The target is a bacterial LexA repressor DNA-binding domain-containing protein.

Target sequence: MHVQVEIELDVPPTTVHHEFMQRSANSLTNDKNSVHITTPKDREMMIMAEFTMQKARQGDVVDKIGKTFHFIKNYQDITIWFPKKASHRPIAAKSYTPKQGQYLAFIYYYTKLNGRSPAERDIQNYFKTTPPTVHRMILELEKRGLITRVPNQPRSIKLLLSRAEIPDLN

Starting minibinder: SVSKLWDLVDEFVEKTGASVDNKLIIYKLLFNLLIYKNPEAFRRGVRELAKENGIDEKLAEEFIDRVIEEFEKLQ

Structure prediction before any mutation:
Amino acid sequence: MHVQVEIELDVPPTTVHHEFMQRSANSLTNDKNSVHITTPKDREMMIMAEFTMQKARQGDVVDKIGKTFHFIKNYQDITIWFPKKASHRPIAAKSYTPKQGQYLAFIYYYTKLNGRSPAERDIQNYFKTTPPTVHRMILELEKRGLITRVPNQPRSIKLLLSRAEIPDLN
Amino acid sequence: SVSKLWDLVDEFVEKTGASVDNKLIIYKLLFNLLIYKNPEAFRRGVRELAKENGIDEKLAEEFIDRVIEEFEKLQ
């Protein structure tokens, strides 16, 4: 199973943080070549770990990861993802335009308020724009590694960003 | 070097047969030593872990002394 851990700190991560994450992920993974520890260029307070694990119940994995990566004295916000395949998001692909940011924010808040992701029609109505314009934007967000979706499946959009990486709605 | 400290944890775990969970706890204790510079907290943490998990206490004390020695060289 693929695991992605995103940790927002109250201080910039140091080489000690990176080594701890690397050694800990190396001990959790079933494939050391799957382990990637990064701090995105535009997110100086964040450290991310991506790796594979032996398939297990997601709740047991969440508990193990929380116990492993919770730093004792640093404030942190930990987000855990279980992607179906390896992430193809380079660190630089996390940057987005202000308009792309507004789409990401709408997707986030719509999902939070309604318990399901928006359809493209919901996005059209909010931004008062056309179906082709919305569809092109959704394809661009997917291409940049900011969302996933299932083609021809409505309401299948999922954010690949944490709340801290998403702007407020204007 | 700082890499040597992390390798000492791996060597201790291999020598004692400690679990992966115990290794991860010791990594966190080492992280705290490097960040907060409190050798006595490291000693207490490793001693407690060894006692609670039936890890050889002589090997634990040898490991503690070696880690703190290497840590002090970096100061």

All structures and binding outcomes here come from computation, and none has been measured.

## Step 1: Lys28

Is p.Lys28Ala, in the binder's second helix, an upgrade?

Result: Yes, a predicted upgrade. Lysine hydrogen-bonds to the target backbone at Lys67 and His70, whereas alanine nestles against the target's Phe20 and Phe71. Binder Ile25 also reaches Phe71, while binder Tyr36 loses touch with target Lys73. A small nonpolar group probably suits this aromatic surface better than a long charged one. The mutation joins the parent sequence, the best design so far.

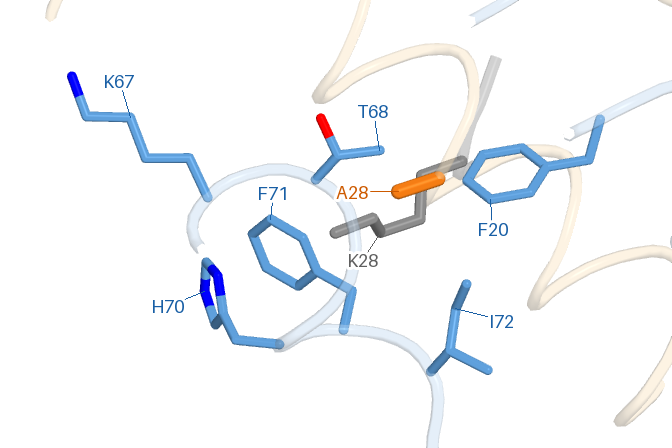
p.Lys28Ala near target Phe20, Lys67, His70 and Phe71, with the old side chain gray, the new one orange and target residues blue. Throughout, dashed lines are the polar contacts of just the one model drawn; some don't hold up in repeat predictions, and the text doesn't count them.

## Step 2: Tyr36

Following p.Tyr36Glu, further along that helix, how does the binder compare with the parent sequence?

Result: It is predicted to bind better. Tyrosine's hydrogen bond to target Asn74 gives way to glutamate lying against target Lys73. Binder Asn32 also gains contact with Lys73, including a backbone hydrogen bond, though binder Val20 leaves target Ser27. A negative charge near lysine may help, even without a salt bridge. Glu36 is carried forward.

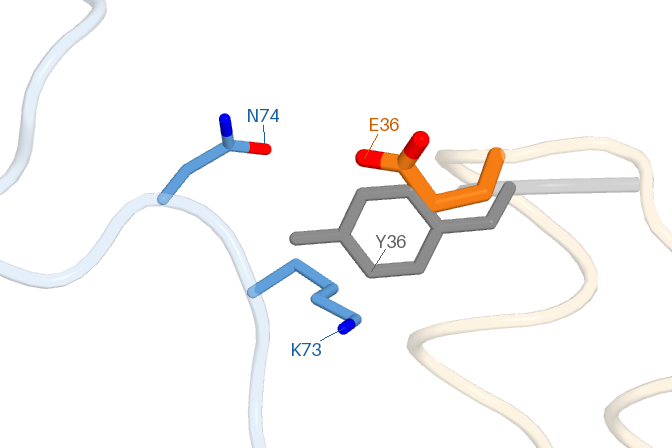
p.Tyr36Glu beside target Lys73 and Asn74.

## Step 3: Ile25

How would you characterise the outcome of p.Ile25Thr, also in the second helix?

Result: Essentially unchanged predicted binding. Isoleucine touches target Thr68 and Phe71, while the smaller, more polar threonine finds no lasting partner. A new salt bridge from binder Glu36 to target Lys73 may compensate, or Ile25 may simply contribute little. The parent sequence stays.

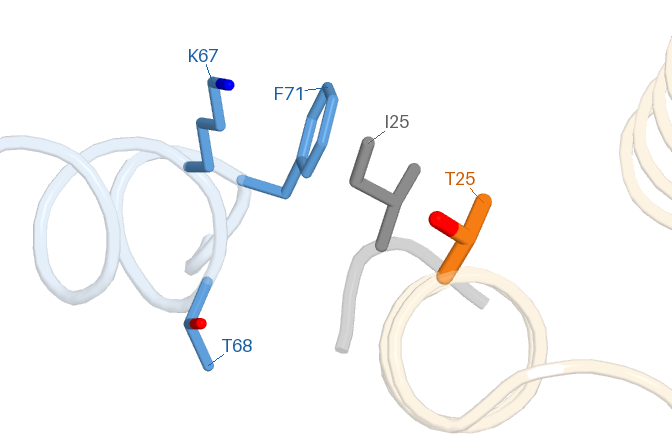
p.Ile25Thr near target Lys67, Thr68 and Phe71.

## Step 4: Glu36

Consider p.Glu36Met. Does it raise, lower or preserve binding?

Result: It lowers predicted binding. Both side chains rest against target Lys73, so the contacts alone do not explain the drop. Methionine is neutral, however, and plausibly forfeits an attraction to the positive lysine. Glutamate remains.

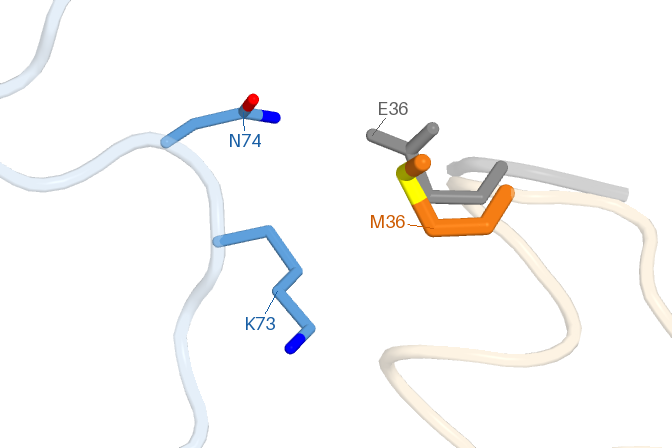
p.Glu36Met beside target Lys73 and Asn74.

## Step 5: Ala28

Is p.Ala28Lys, which restores the starting residue, an upgrade?

Result: No, a large predicted downgrade. Lysine touches target Phe71 as alanine does, but binder Ile25 loses that ring and binder Asn32 loses its hydrogen bond to the Phe71 backbone. The longer side chain seems to keep its neighbours from settling onto the target, in agreement with step 1. Alanine stays.

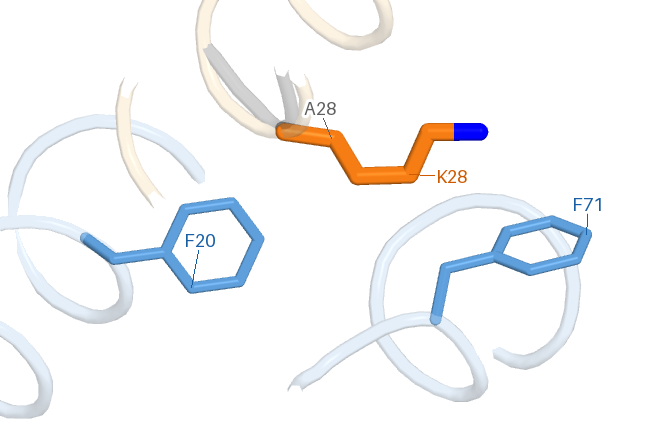
p.Ala28Lys near target Phe20 and Phe71, with the old binder laid onto the new pose.

## Step 6: Asp10

With p.Asp10Gln in the binder's first helix, how does binding compare with the parent sequence?

Result: It is predicted to be far worse. Aspartate forms a salt bridge with target Arg23, and with glutamine the binder cannot be placed reliably at all. Glutamine can hydrogen-bond but has no charge, which suggests that the ion pair matters. The mutation is dropped.

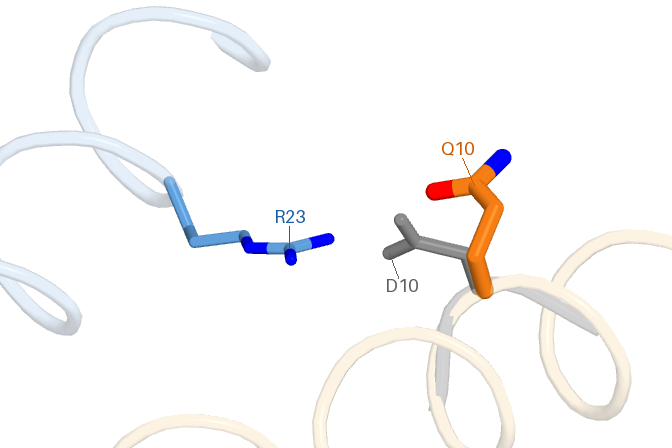
p.Asp10Gln beside target Arg23, with the variant laid onto the earlier design's pose.

## Step 7: Ser3

What is the outcome of p.Ser3Gly, near the start of the first helix?

Result: Predicted binding is about the same. Serine and glycine each only graze target Arg23, so removing the side chain probably takes little from the interface. The parent sequence keeps serine.

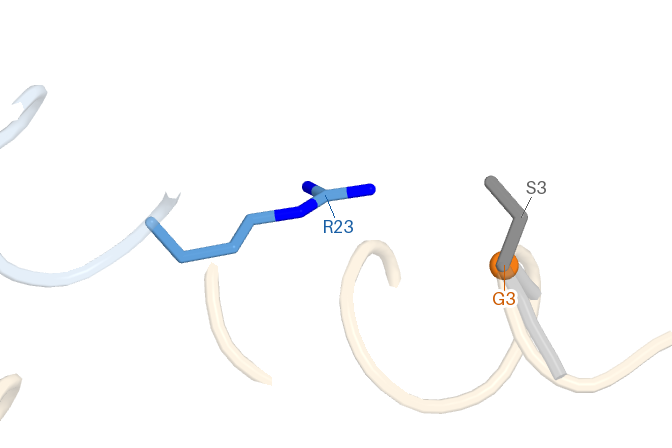
p.Ser3Gly near target Arg23.

## Step 8: Glu36

Take p.Glu36Val. Does binding rise, fall or hold?

Result: It is predicted to fall. Valine still meets target Lys73, but binder Asn32 loses its hydrogen bond to that residue's backbone. Valine is uncharged and is also a poorer helix former. Since tyrosine, methionine and valine all trail glutamate, charge is the simplest shared explanation. Glu36 stays.

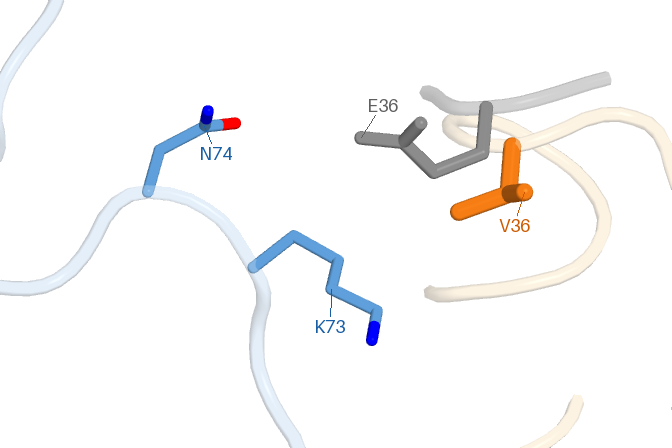
p.Glu36Val beside target Lys73 and Asn74.

## Step 9: Phe31

Does p.Phe31Tyr, in the second helix, count as an upgrade?

Result: Yes, the prediction improves. Phenylalanine sits among the target's Val16, His17, Phe20 and Ile72. Tyrosine keeps all four, adds contact with target Lys73, and hydrogen-bonds to His17 and the Lys73 backbone. Its hydroxyl apparently finds polar partners at the edge of a largely hydrophobic site. Tyr31 enters the parent sequence.

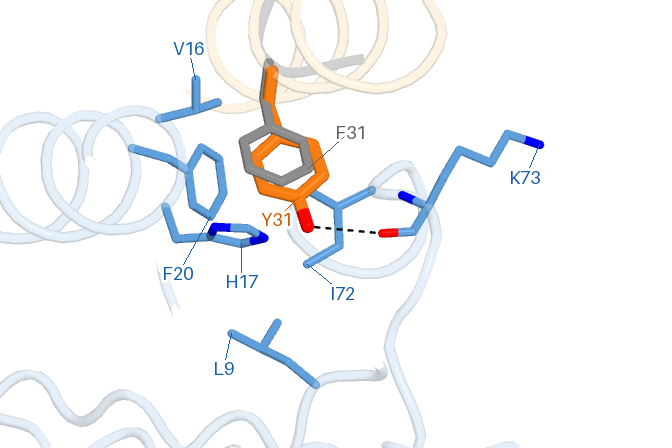
p.Phe31Tyr among target Val16, His17, Phe20, Ile72 and Lys73.

## Step 10: Leu24

After p.Leu24Phe, earlier in the same helix, how does the binder measure up to the parent sequence?

Result: It is expected to bind much worse. Leucine fits against target Ser24, Leu28 and Thr68. Phenylalanine touches these and Ser27 too, but its binder neighbours give ground: Lys23 no longer leans on Ser27, nor Ile25 on Thr68. The rigid ring may be too bulky for the space. Leucine is retained.

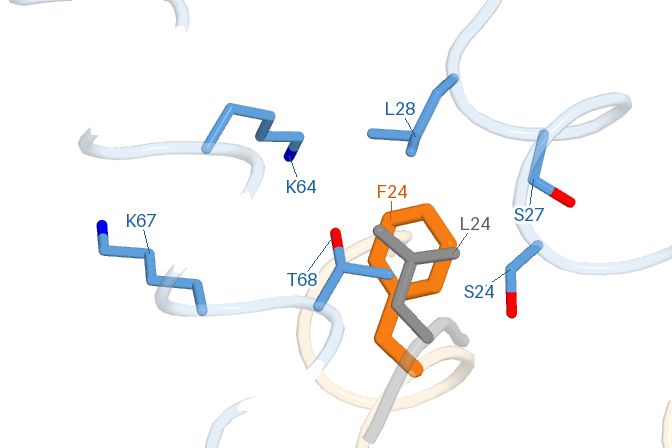
p.Leu24Phe among target Ser24, Ser27, Leu28 and Thr68.

## Step 11: Asp10

How would you describe the effect of p.Asp10Glu?

Result: Little change in predicted binding. Glutamate preserves the salt bridge to target Arg23, with small contact shifts elsewhere. Glutamine is about the same length yet fares far worse in step 6, so charge appears to matter more than reach. The parent sequence keeps aspartate.

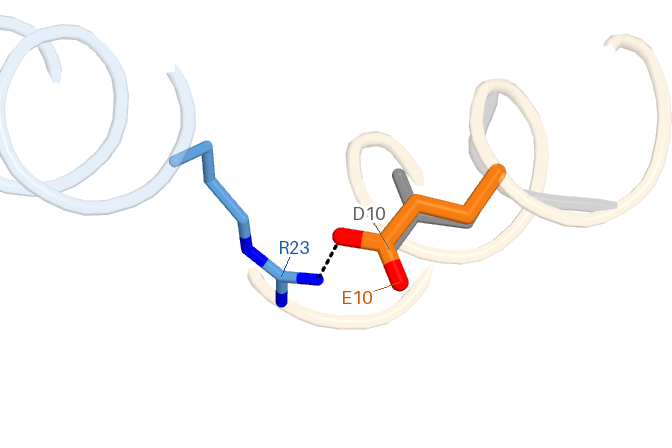
p.Asp10Glu beside target Arg23.

## Step 12: Asn32

Consider p.Asn32Tyr, in the second helix. Does it strengthen, weaken or preserve binding?

Result: It sharply weakens predicted binding. Asparagine hydrogen-bonds to the target backbone at Phe71 and Lys73, and touches Ile72 and Lys73. Tyrosine engages only Phe71, and binder Ile25 loses target Thr68 and Phe71. A compact amide probably fits this stretch of backbone better than a large ring, and a new salt bridge from binder Glu36 to Lys73 does not make up the loss. Asn32 stays.

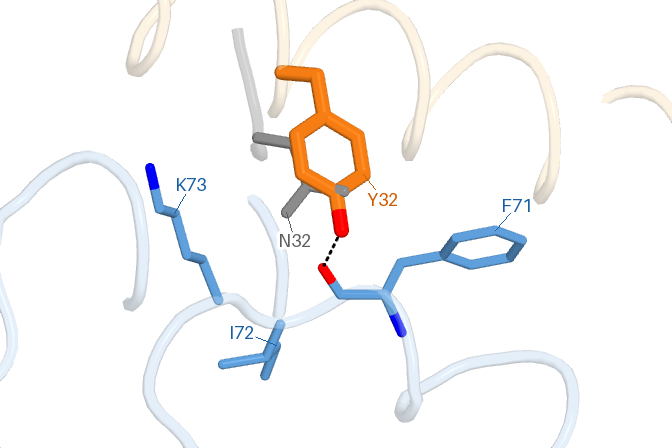
p.Asn32Tyr beside target Phe71, Ile72 and Lys73.

## Step 13: Ile35

Is p.Ile35Glu, late in the second helix, an upgrade?

Result: No, a steep downgrade in the prediction. Isoleucine makes a hydrophobic contact with target Val16, whereas glutamate only brushes target Thr14, Val16, His17 and Asn74. Binder Ile25 also loses its contacts. Although glutamate suits the next position along, here it likely trades useful packing for a charge with no firm partner. Isoleucine remains.

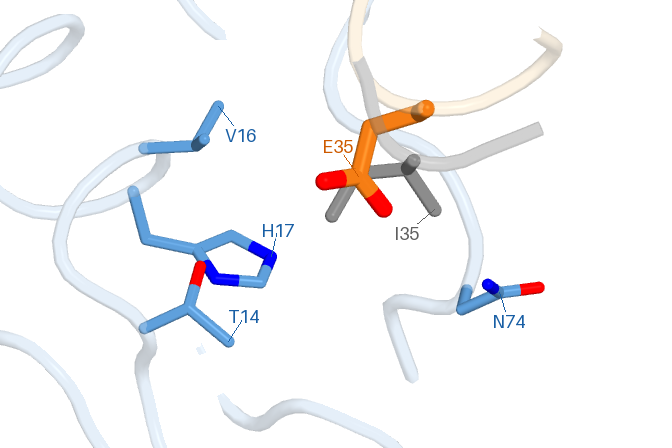
p.Ile35Glu near target Thr14, Val16, His17 and Asn74.

## Step 14: Leu24

Following p.Leu24Lys, how does the binder compare with the parent sequence?

Result: It is predicted to bind far worse. Leucine lies against target Ser24, Leu28 and Thr68, but the lysine variant yields no trustworthy pose, so its contacts are unknown. Burying a positive charge there, not far from target Lys64, would plausibly be costly. The mutation is discarded.

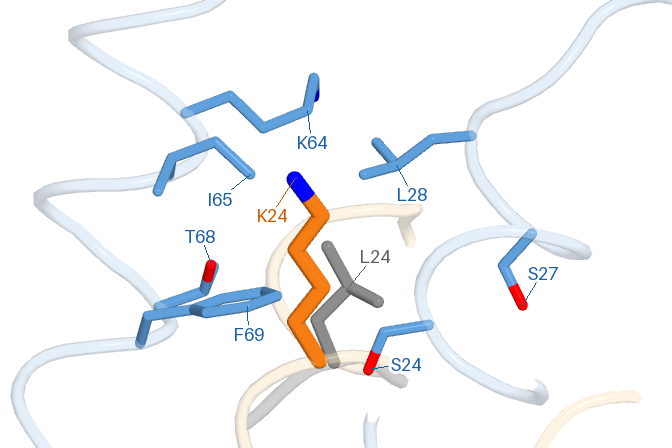
p.Leu24Lys near target Ser24, Leu28, Lys64 and Thr68, with the variant laid onto the earlier design's pose.

## Step 15: Trp6

What outcome do you expect from p.Trp6Glu, in the first helix?

Result: Severely impaired predicted binding. Tryptophan spreads across target Glu19, Phe20 and Arg23, and with glutamate the binder's placement becomes uncertain. Losing the broad ring probably removes an anchor, and the new charge may also be repelled by Glu19. Trp6 is kept.

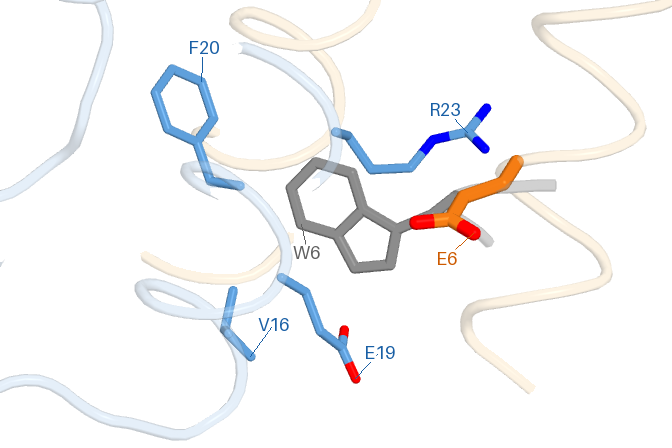
p.Trp6Glu near target Glu19, Phe20 and Arg23.

## Step 16: Asp21

Now take p.Asp21Val, early in the second helix. Does it raise, lower or preserve binding?

Result: It lowers binding in the model. Aspartate forms a salt bridge with target Lys64, and valine merely touches that lysine. Nonpolar contact seems a poor substitute for the charge pair. The parent sequence is unchanged.

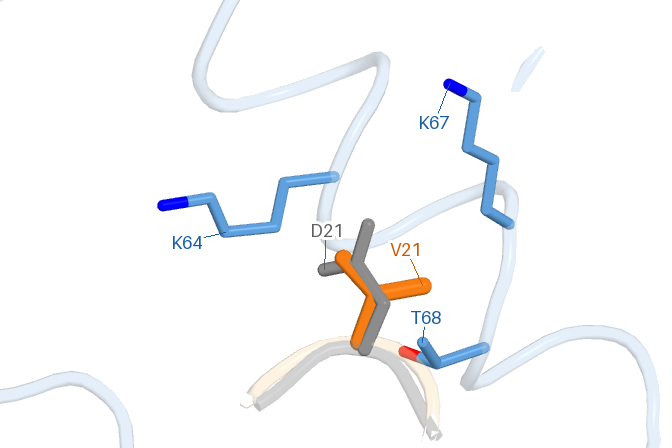
p.Asp21Val near target Lys64, Lys67 and Thr68.

## Step 17: Leu24

Is p.Leu24Asn an upgrade?

Result: No, a predicted downgrade, though milder than with phenylalanine or lysine. Asparagine keeps contact with target Thr68 and hydrogen-bonds to it and to Ser27, but gives up leucine's contacts with target Ser24 and Leu28. Binder Lys23 also loses its hydrogen bond to Ser27. A roughly leucine-sized residue may fit, but polar bonds apparently cannot replace the hydrophobic packing. Leu24 stays.

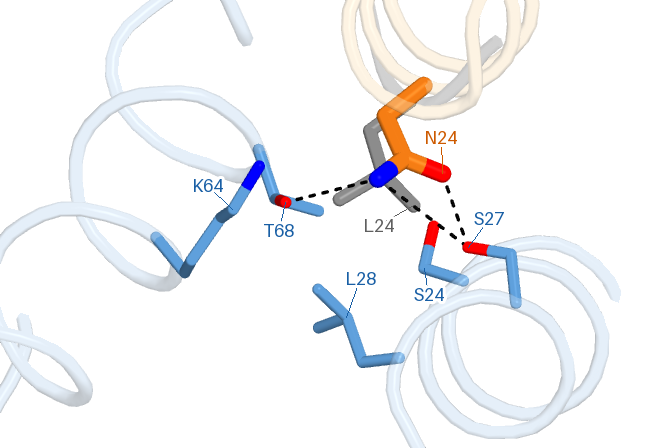
p.Leu24Asn among target Ser24, Ser27, Leu28 and Thr68.

## Step 18: Lys23

With p.Lys23Tyr in the second helix, how does the binder fare against the parent sequence?

Result: Its predicted binding is much worse. Lysine both touches target Ser27 and hydrogen-bonds to it, while tyrosine keeps only the contact. Further away, binder Ile25 loses target Phe71 and binder Asn32 loses target Ile72. The missing bond and a slight shift of the helix may both contribute. Lysine is retained.

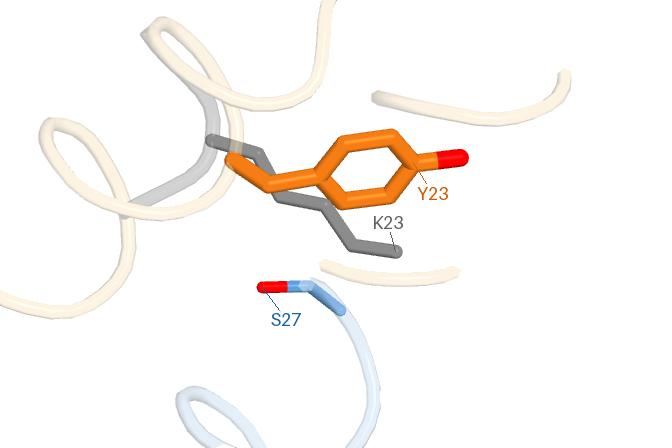
p.Lys23Tyr beside target Ser27.

## What the target wants

The best design carries p.Lys28Ala, p.Phe31Tyr and p.Tyr36Glu. It is predicted to bind far better than the starting binder, and its interface is modelled with confidence.

Final sequence: SVSKLWDLVDEFVEKTGASVDNKLIIYALLYNLLIEKNPEAFRRGVRELAKENGIDEKLAEEFIDRVIEEFEKLQ

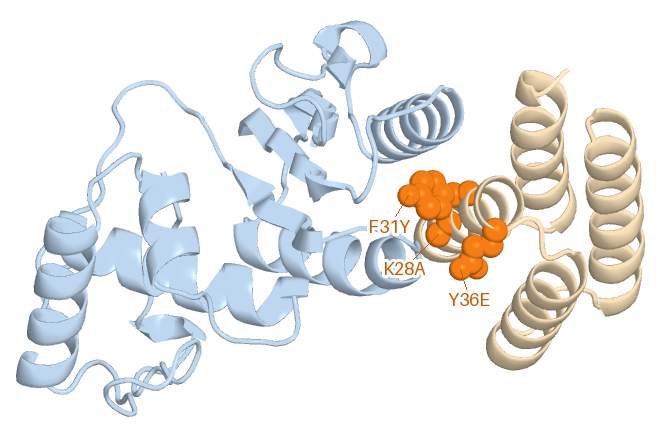
The final complex, with the target pale blue, the binder pale orange and the side chains that differ from the start as orange spheres.

The predictions favor a closely fitted hydrophobic core. On the binder, that means a broad ring at position 6 over target Phe20, leucine at 24 against target Leu28, a small residue at 28 beside target Phe71, and a nonpolar one at 35 on target Val16. Tyrosine at 31 adds hydrogen bonds to this packing. Binder Tyr27 and Leu34 also contact the core, but are untested.

Around the core, the predictions favor acidic residues at binder positions 10, 21 and 36, facing target Arg23, Lys64 and Lys73 respectively. Binder Asp7, also untested, pairs with Arg23 too. Hydrogen bonds from binder Lys23 to target Ser27, and from binder Asn32 to the target backbone, appear worth keeping, while positions 3 and 25 tolerate the smaller residues tried.

In the binder, the predictions argue against neutralising positions 10, 21 or 36, putting charge at 6, 24, 28 or 35, making 24 polar, and placing aromatic rings at 23, 24 or 32.